# Designing a minibinder against competence protein ComFB

The target is competence protein ComFB from Eubacteriales.

Target sequence: MVVNCTEIAVRELFPEALKSYQQRVNNICTCQRCLDDIVALALNYLPPHYVGSERGSIITSVDYQRLGGRTEVFARICQAIKVVYENPRHHIE

Starting binder sequence: DDEIAPIVVDQFLKEARRMFKEAKSKKEKLRVVREAIRIAKKLFELVETEDLSEELREELKKKLREFIDEMEKLLRELES

All structures and changes in binding described here are computational predictions, unconfirmed by measurement.

## The first helix and the loop before it

Step 1 makes three edits to the starting binder. Once P6Y, I7Y and R31D are introduced, the predicted interaction with the target weakens. In the binder's first helix, P6 rests against target R24, whereas Y6 finds no lasting partner. Y7 keeps the contacts of I7 with target S20, Y21 and R24 but trades F74 for C78. On the second helix, D31 removes a positive charge near target R66. Binder E3 and I4 both lose target Y21, which may outweigh that relief.

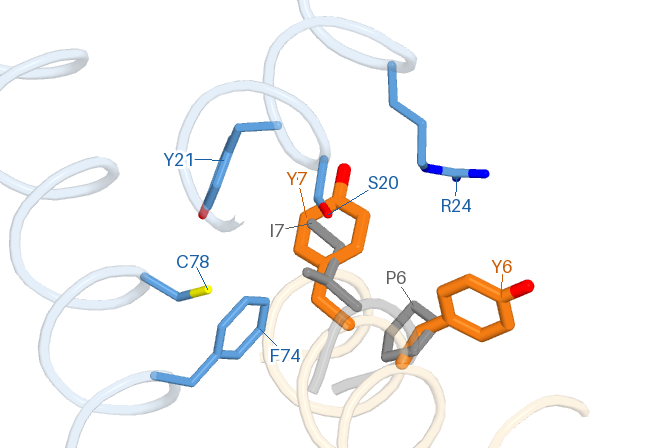
I7Y and P6Y beside target S20, Y21, R24, F74 and C78, with old side chains gray, new ones orange and target residues blue. Here and below, any dashes link polar atoms that lie close in one sampled model; the text follows the consensus of the predictions, so the two can differ.

Step 2 combines P6A, I7Q and R18D, and the predicted consequence for complex formation is a large loss. A6 only grazes target R24, and polar Q7 gives up target S20 and F74 while reaching C78. D18 removes a like charge near target R70, but binder E3 again loses its bonds to target Y21 and K82. No edit can be blamed individually, and the starting design remains the running best.

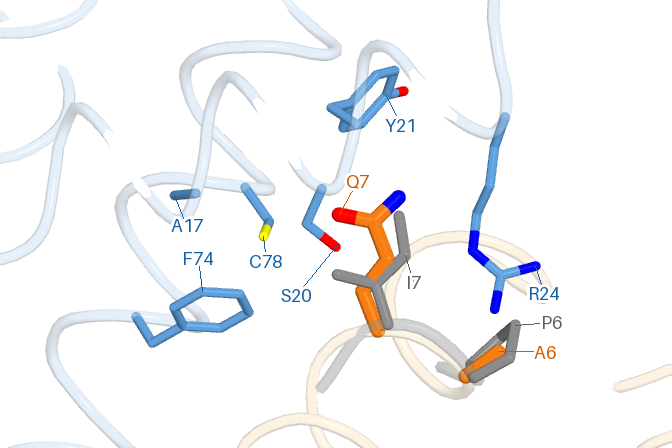
I7Q and P6A near target S20, Y21, R24, F74 and C78.

Step 3 is mutant Q11F; its predicted target binding is enhanced. Q11, in the middle of the first helix, hydrogen-bonds to target E16 and touches F74. The phenyl ring gives up that bond but lies against target L13, E16, T71 and F74. Covering this partly nonpolar patch is probably worth more than the hydrogen bond. Q11F is carried forward into the running best.

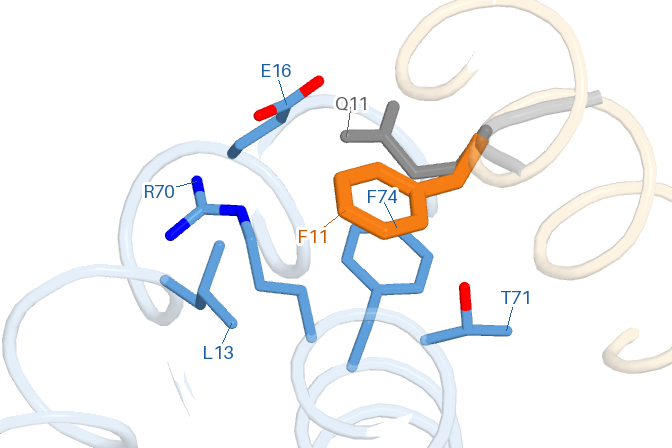
Q11F among target L13, E16, R70, T71 and F74.

In step 4, once P6T is introduced, the modelled interaction persists essentially unaltered. Threonine leans on target R24 as proline does. Binder E3 loses both a hydrogen bond to target Y21 and an unfavorable approach to target E86, changes that may offset each other. The edit is not kept.

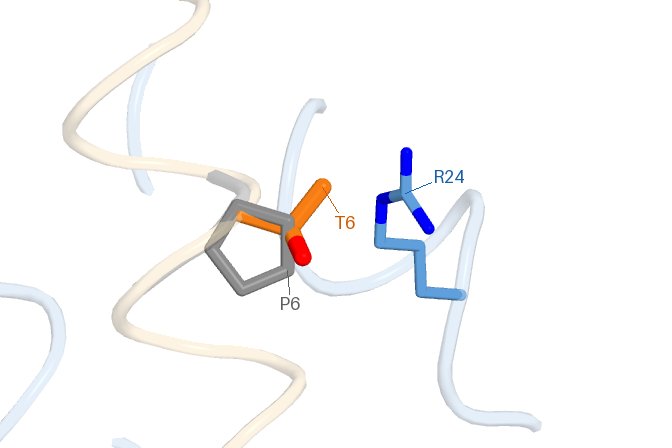
P6T next to target R24.

Step 5 brings D1S, I7H and F12H, with a predicted gain in complex formation. S1, in the opening loop, gives up the salt bridge from D1 to target K82. H7 stays against target Y21 and R24 and adds a hydrogen bond to S20. H12 retains the contact of F12 with target L67 and also touches and hydrogen-bonds to T71. Histidine may suit both sites because it offers a flat ring and a partner for a nearby hydroxyl, although the edits are not tested separately. All three join Q11F in the running best.

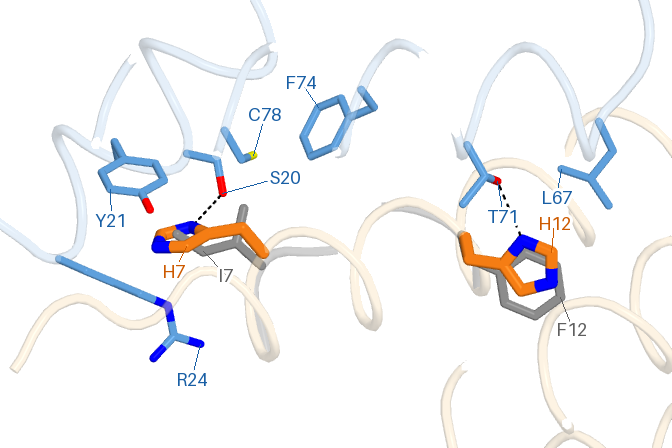
I7H and F12H with target S20, Y21, R24, L67 and T71.

## The surface around target L67 and the sites along the first helix

Step 6 is the mutant with P6T, H12F and M19H; predicted binding is greatly diminished. Restoring F12 keeps target L67 but forfeits the contact and hydrogen bond with T71. T6 only brushes target R24, while H19 meets target R66 and L67 as methionine does, though with a more polar surface. The result is consistent with a useful role for H12 without isolating it.

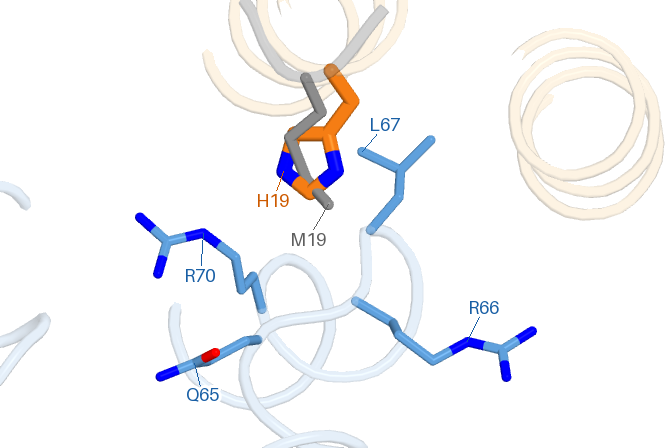
M19H beside target Q65, R66, L67 and R70.

In step 7, once H7N, A16L and I39A are introduced, the computed interaction weakens sharply. N7 still hydrogen-bonds to target S20 but lacks the ring's contacts with Y21 and R24. Binder L16 loses the contact that alanine makes with target L67, and trimming I39 on the second helix removes its contacts with target G68 and T71. Keeping the hydrogen bond apparently cannot make up for so much lost packing.

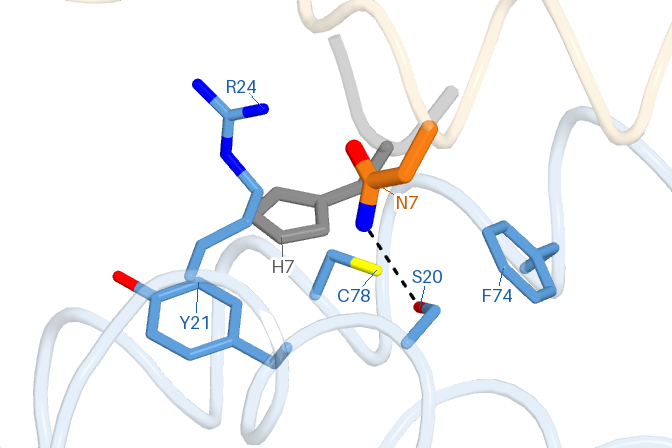
H7N near target S20, Y21 and R24.

Step 8 joins E15F, M19F and A36S, and the expected effect on complex formation is a large loss. E15 forms a salt bridge with target R70 and touches L67, whereas F15 lies against target E16 instead. F19 keeps target R66 and L67 and adds R70, while S36, like alanine, hardly reaches L67. Binder H12 also loses its hold on target T71, so the new rings seem a poor exchange for the polar links.

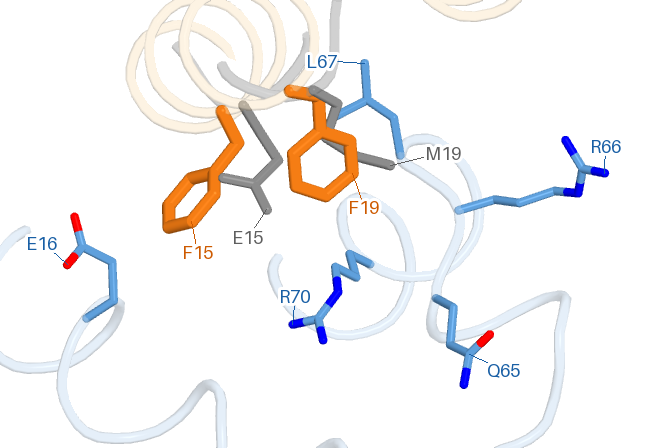
M19F and E15F with target E16, R66, L67 and R70.

## The binder's N-terminal end, near target R24 and K82

Step 9 is mutant E3D; predicted binding is preserved. In the running best, this loop residue only skims target Y21, and the shorter aspartate makes similarly marginal contact with Y21 and K82. The position seems to contribute little in this design, and E3 stays.

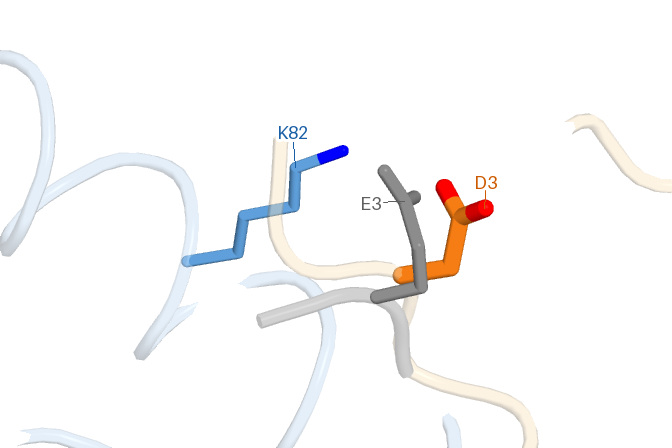
E3D near target K82.

In step 10, once P6T is introduced into the present running best, the predicted interaction weakens. T6 now scarcely reaches target R24, against which proline rests, and binder D2 loses target V25. The same edit is neutral in step 4, so its effect appears to depend on the edits adopted since, perhaps the neighboring H7.

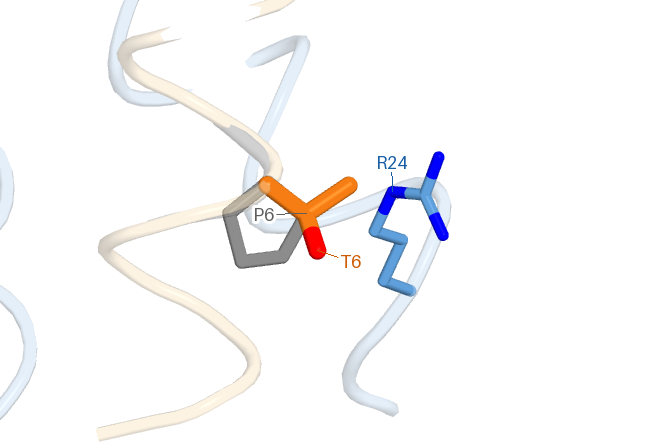
P6T alongside target R24.

Step 11 combines I4V, E15Q and A36S, for a predicted loss in complex formation. V4 keeps the contacts of isoleucine with target C78, Q79 and K82, and S36 remains at the fringe of target L67. Q15 replaces the salt bridge to target R70 with a hydrogen bond and leaves L67, while binder H12 detaches from target T71. These changes in the middle of the helix are the likelier cause.

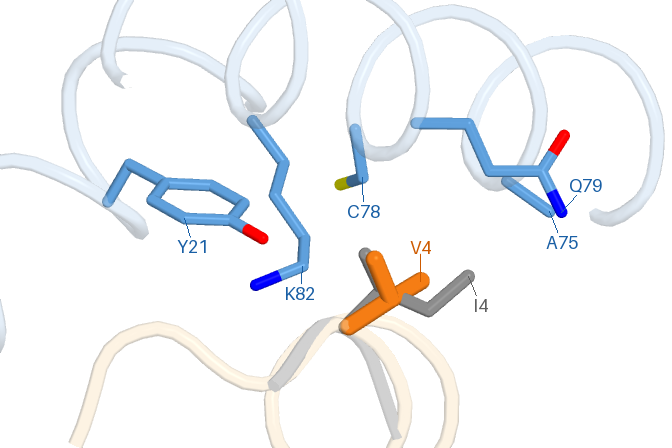
I4V beside target Y21, A75, C78, Q79 and K82.

Step 12 is mutant I4L; modelled binding is about the same. Leucine sits against target C78, Q79 and K82 just as isoleucine does, suggesting that this site accepts an aliphatic side chain whichever way it branches. The running best keeps I4.

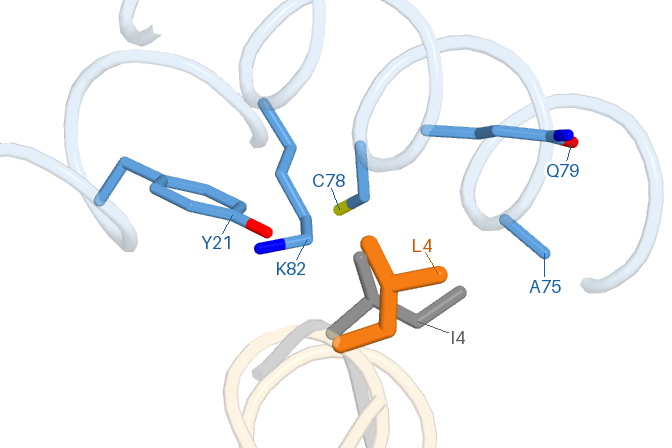
I4L against target C78, Q79 and K82.

## The target helix from R70 to K82

In step 13, once F11S is introduced, the predicted interaction weakens greatly. Serine hydrogen-bonds to target E16 and R70 and still touches F74, but loses the ring's reach to L13 and T71. The salt bridge from binder K14 to target E16 also disappears. As in step 3, nonpolar coverage appears to matter more here than hydrogen bonds.

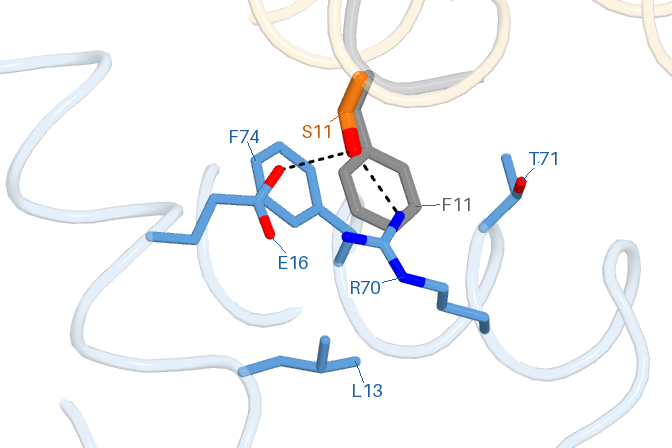
F11S among target L13, E16, R70, T71 and F74.

Step 14 makes A36R, and its computed consequence for complex formation is a large loss. A36, on the second helix, lies at the edge of target L67, and arginine gains only a glancing contact with T71. Binder H12 meanwhile stops nestling against both of those target residues. The long, charged side chain may disturb the seating of H12.

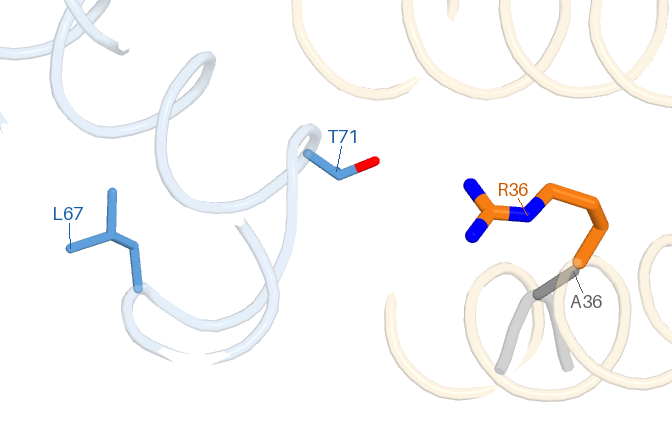
A36R near target L67 and T71.

Step 15 is mutant F11L; predicted binding is preserved. Leucine retains target E16 and F74 and exchanges L13, R70 and T71 for A17 and S20. Binder H7 also gains a hydrogen bond to the backbone of target S20. A sizeable hydrophobic side chain thus seems sufficient without an aromatic ring. With no clear gain, F11 stays.

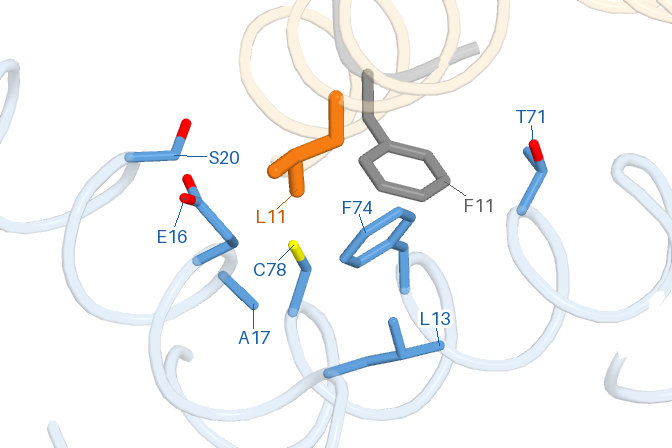
F11L with target L13, E16, A17, S20, T71 and F74.

In step 16, once F11H, E15Y and E35L are introduced, the modelled interaction becomes far weaker. H11 hydrogen-bonds to target E16 and touches F74 but covers less of the patch than phenylalanine. Y15 offers target R70 a hydrogen bond in place of a salt bridge. On the second helix, L35 still touches target L67 but cannot make the hydrogen bonds of E35 to the backbone of L67 and G68. Binder H12 also loses target T71, so several losses may contribute.

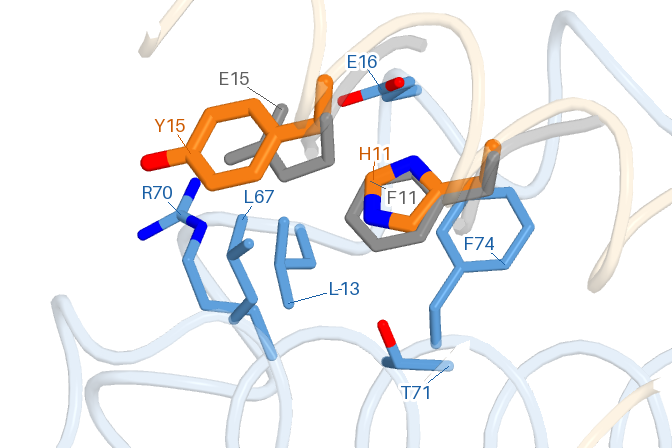
F11H and E15Y beside target E16, L67, R70, T71 and F74.

Step 17 brings F11V, M19S and E35R, with a large predicted loss in complex formation. The complex cannot be modelled reliably, so there are no new contacts to explain the result. The edits shrink the side chains that cover target F74 and L67, and reverse the charge of the one that binds the target backbone at L67 and G68.

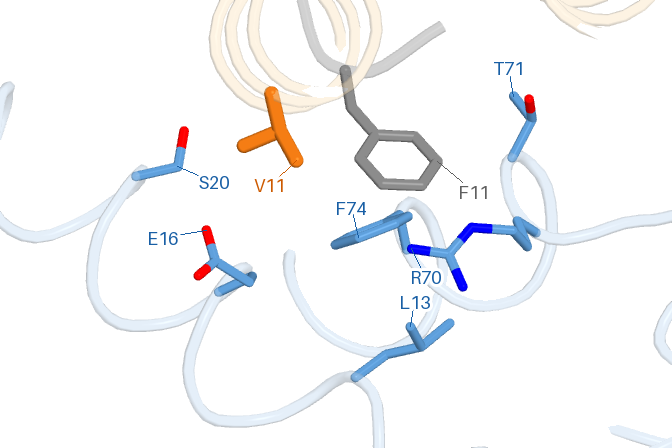
F11V with target L13, E16, S20, R70, T71 and F74.

Step 18 is mutant I4V; predicted binding is essentially unchanged. The smaller valine still reaches target C78, Q79 and K82, and the edit is not kept. Its neutrality suggests that the loss in step 11 comes from E15Q, A36S or the combination of edits.

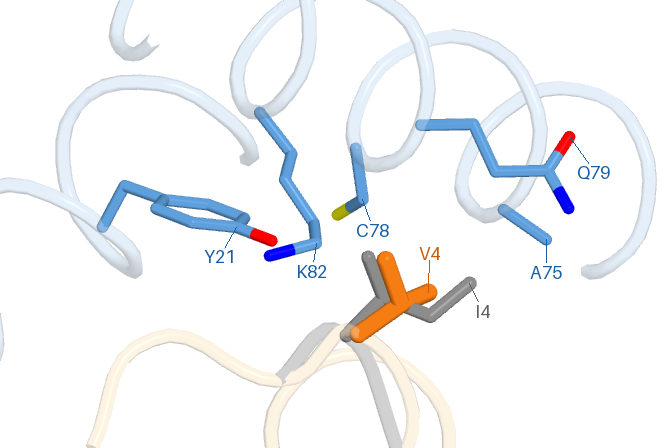
I4V against target C78, Q79 and K82.

## The whole interface

The best design overall carries D1S, I7H, Q11F and F12H. It is predicted to bind far better than the starting design, and its interface is modelled with confidence.

Final binder sequence: SDEIAPHVVDFHLKEARRMFKEAKSKKEKLRVVREAIRIAKKLFELVETEDLSEELREELKKKLREFIDEMEKLLRELES

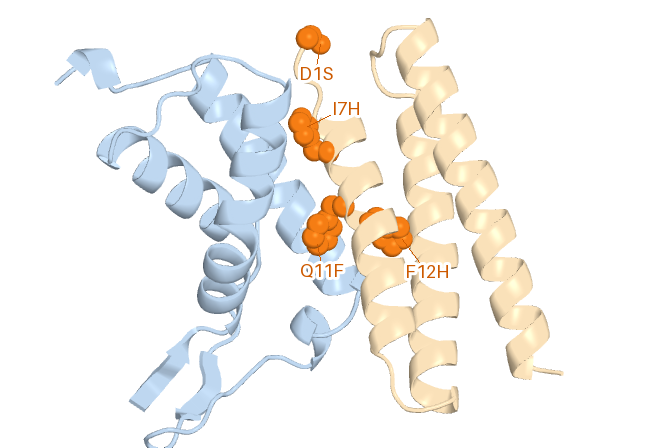
The final complex, with the target pale blue, the binder pale orange and side chains that differ from the start as orange spheres.

The predictions favor a sizeable hydrophobic residue, phenylalanine or leucine, at binder position 11 against target F74. On either side they favor H7 and H12, which combine packing with hydrogen bonds to target S20 and T71, although their gain is seen only jointly and with D1S. Binder position 4 accepts isoleucine, leucine or valine, position 3 takes either acidic residue, and proline is the safest choice tried at position 6.

Combined edits suggest, less firmly, keeping binder E15 for its salt bridge to target R70, E35 for its hydrogen bonds to the target backbone, and A16, M19 and I39 for nonpolar contact around target L67 and G68. The clearest things to avoid are a small polar residue at binder position 11 and arginine at position 36. Changes that pull binder H12 away from target T71 also deserve caution, since they consistently accompany weaker predicted binding.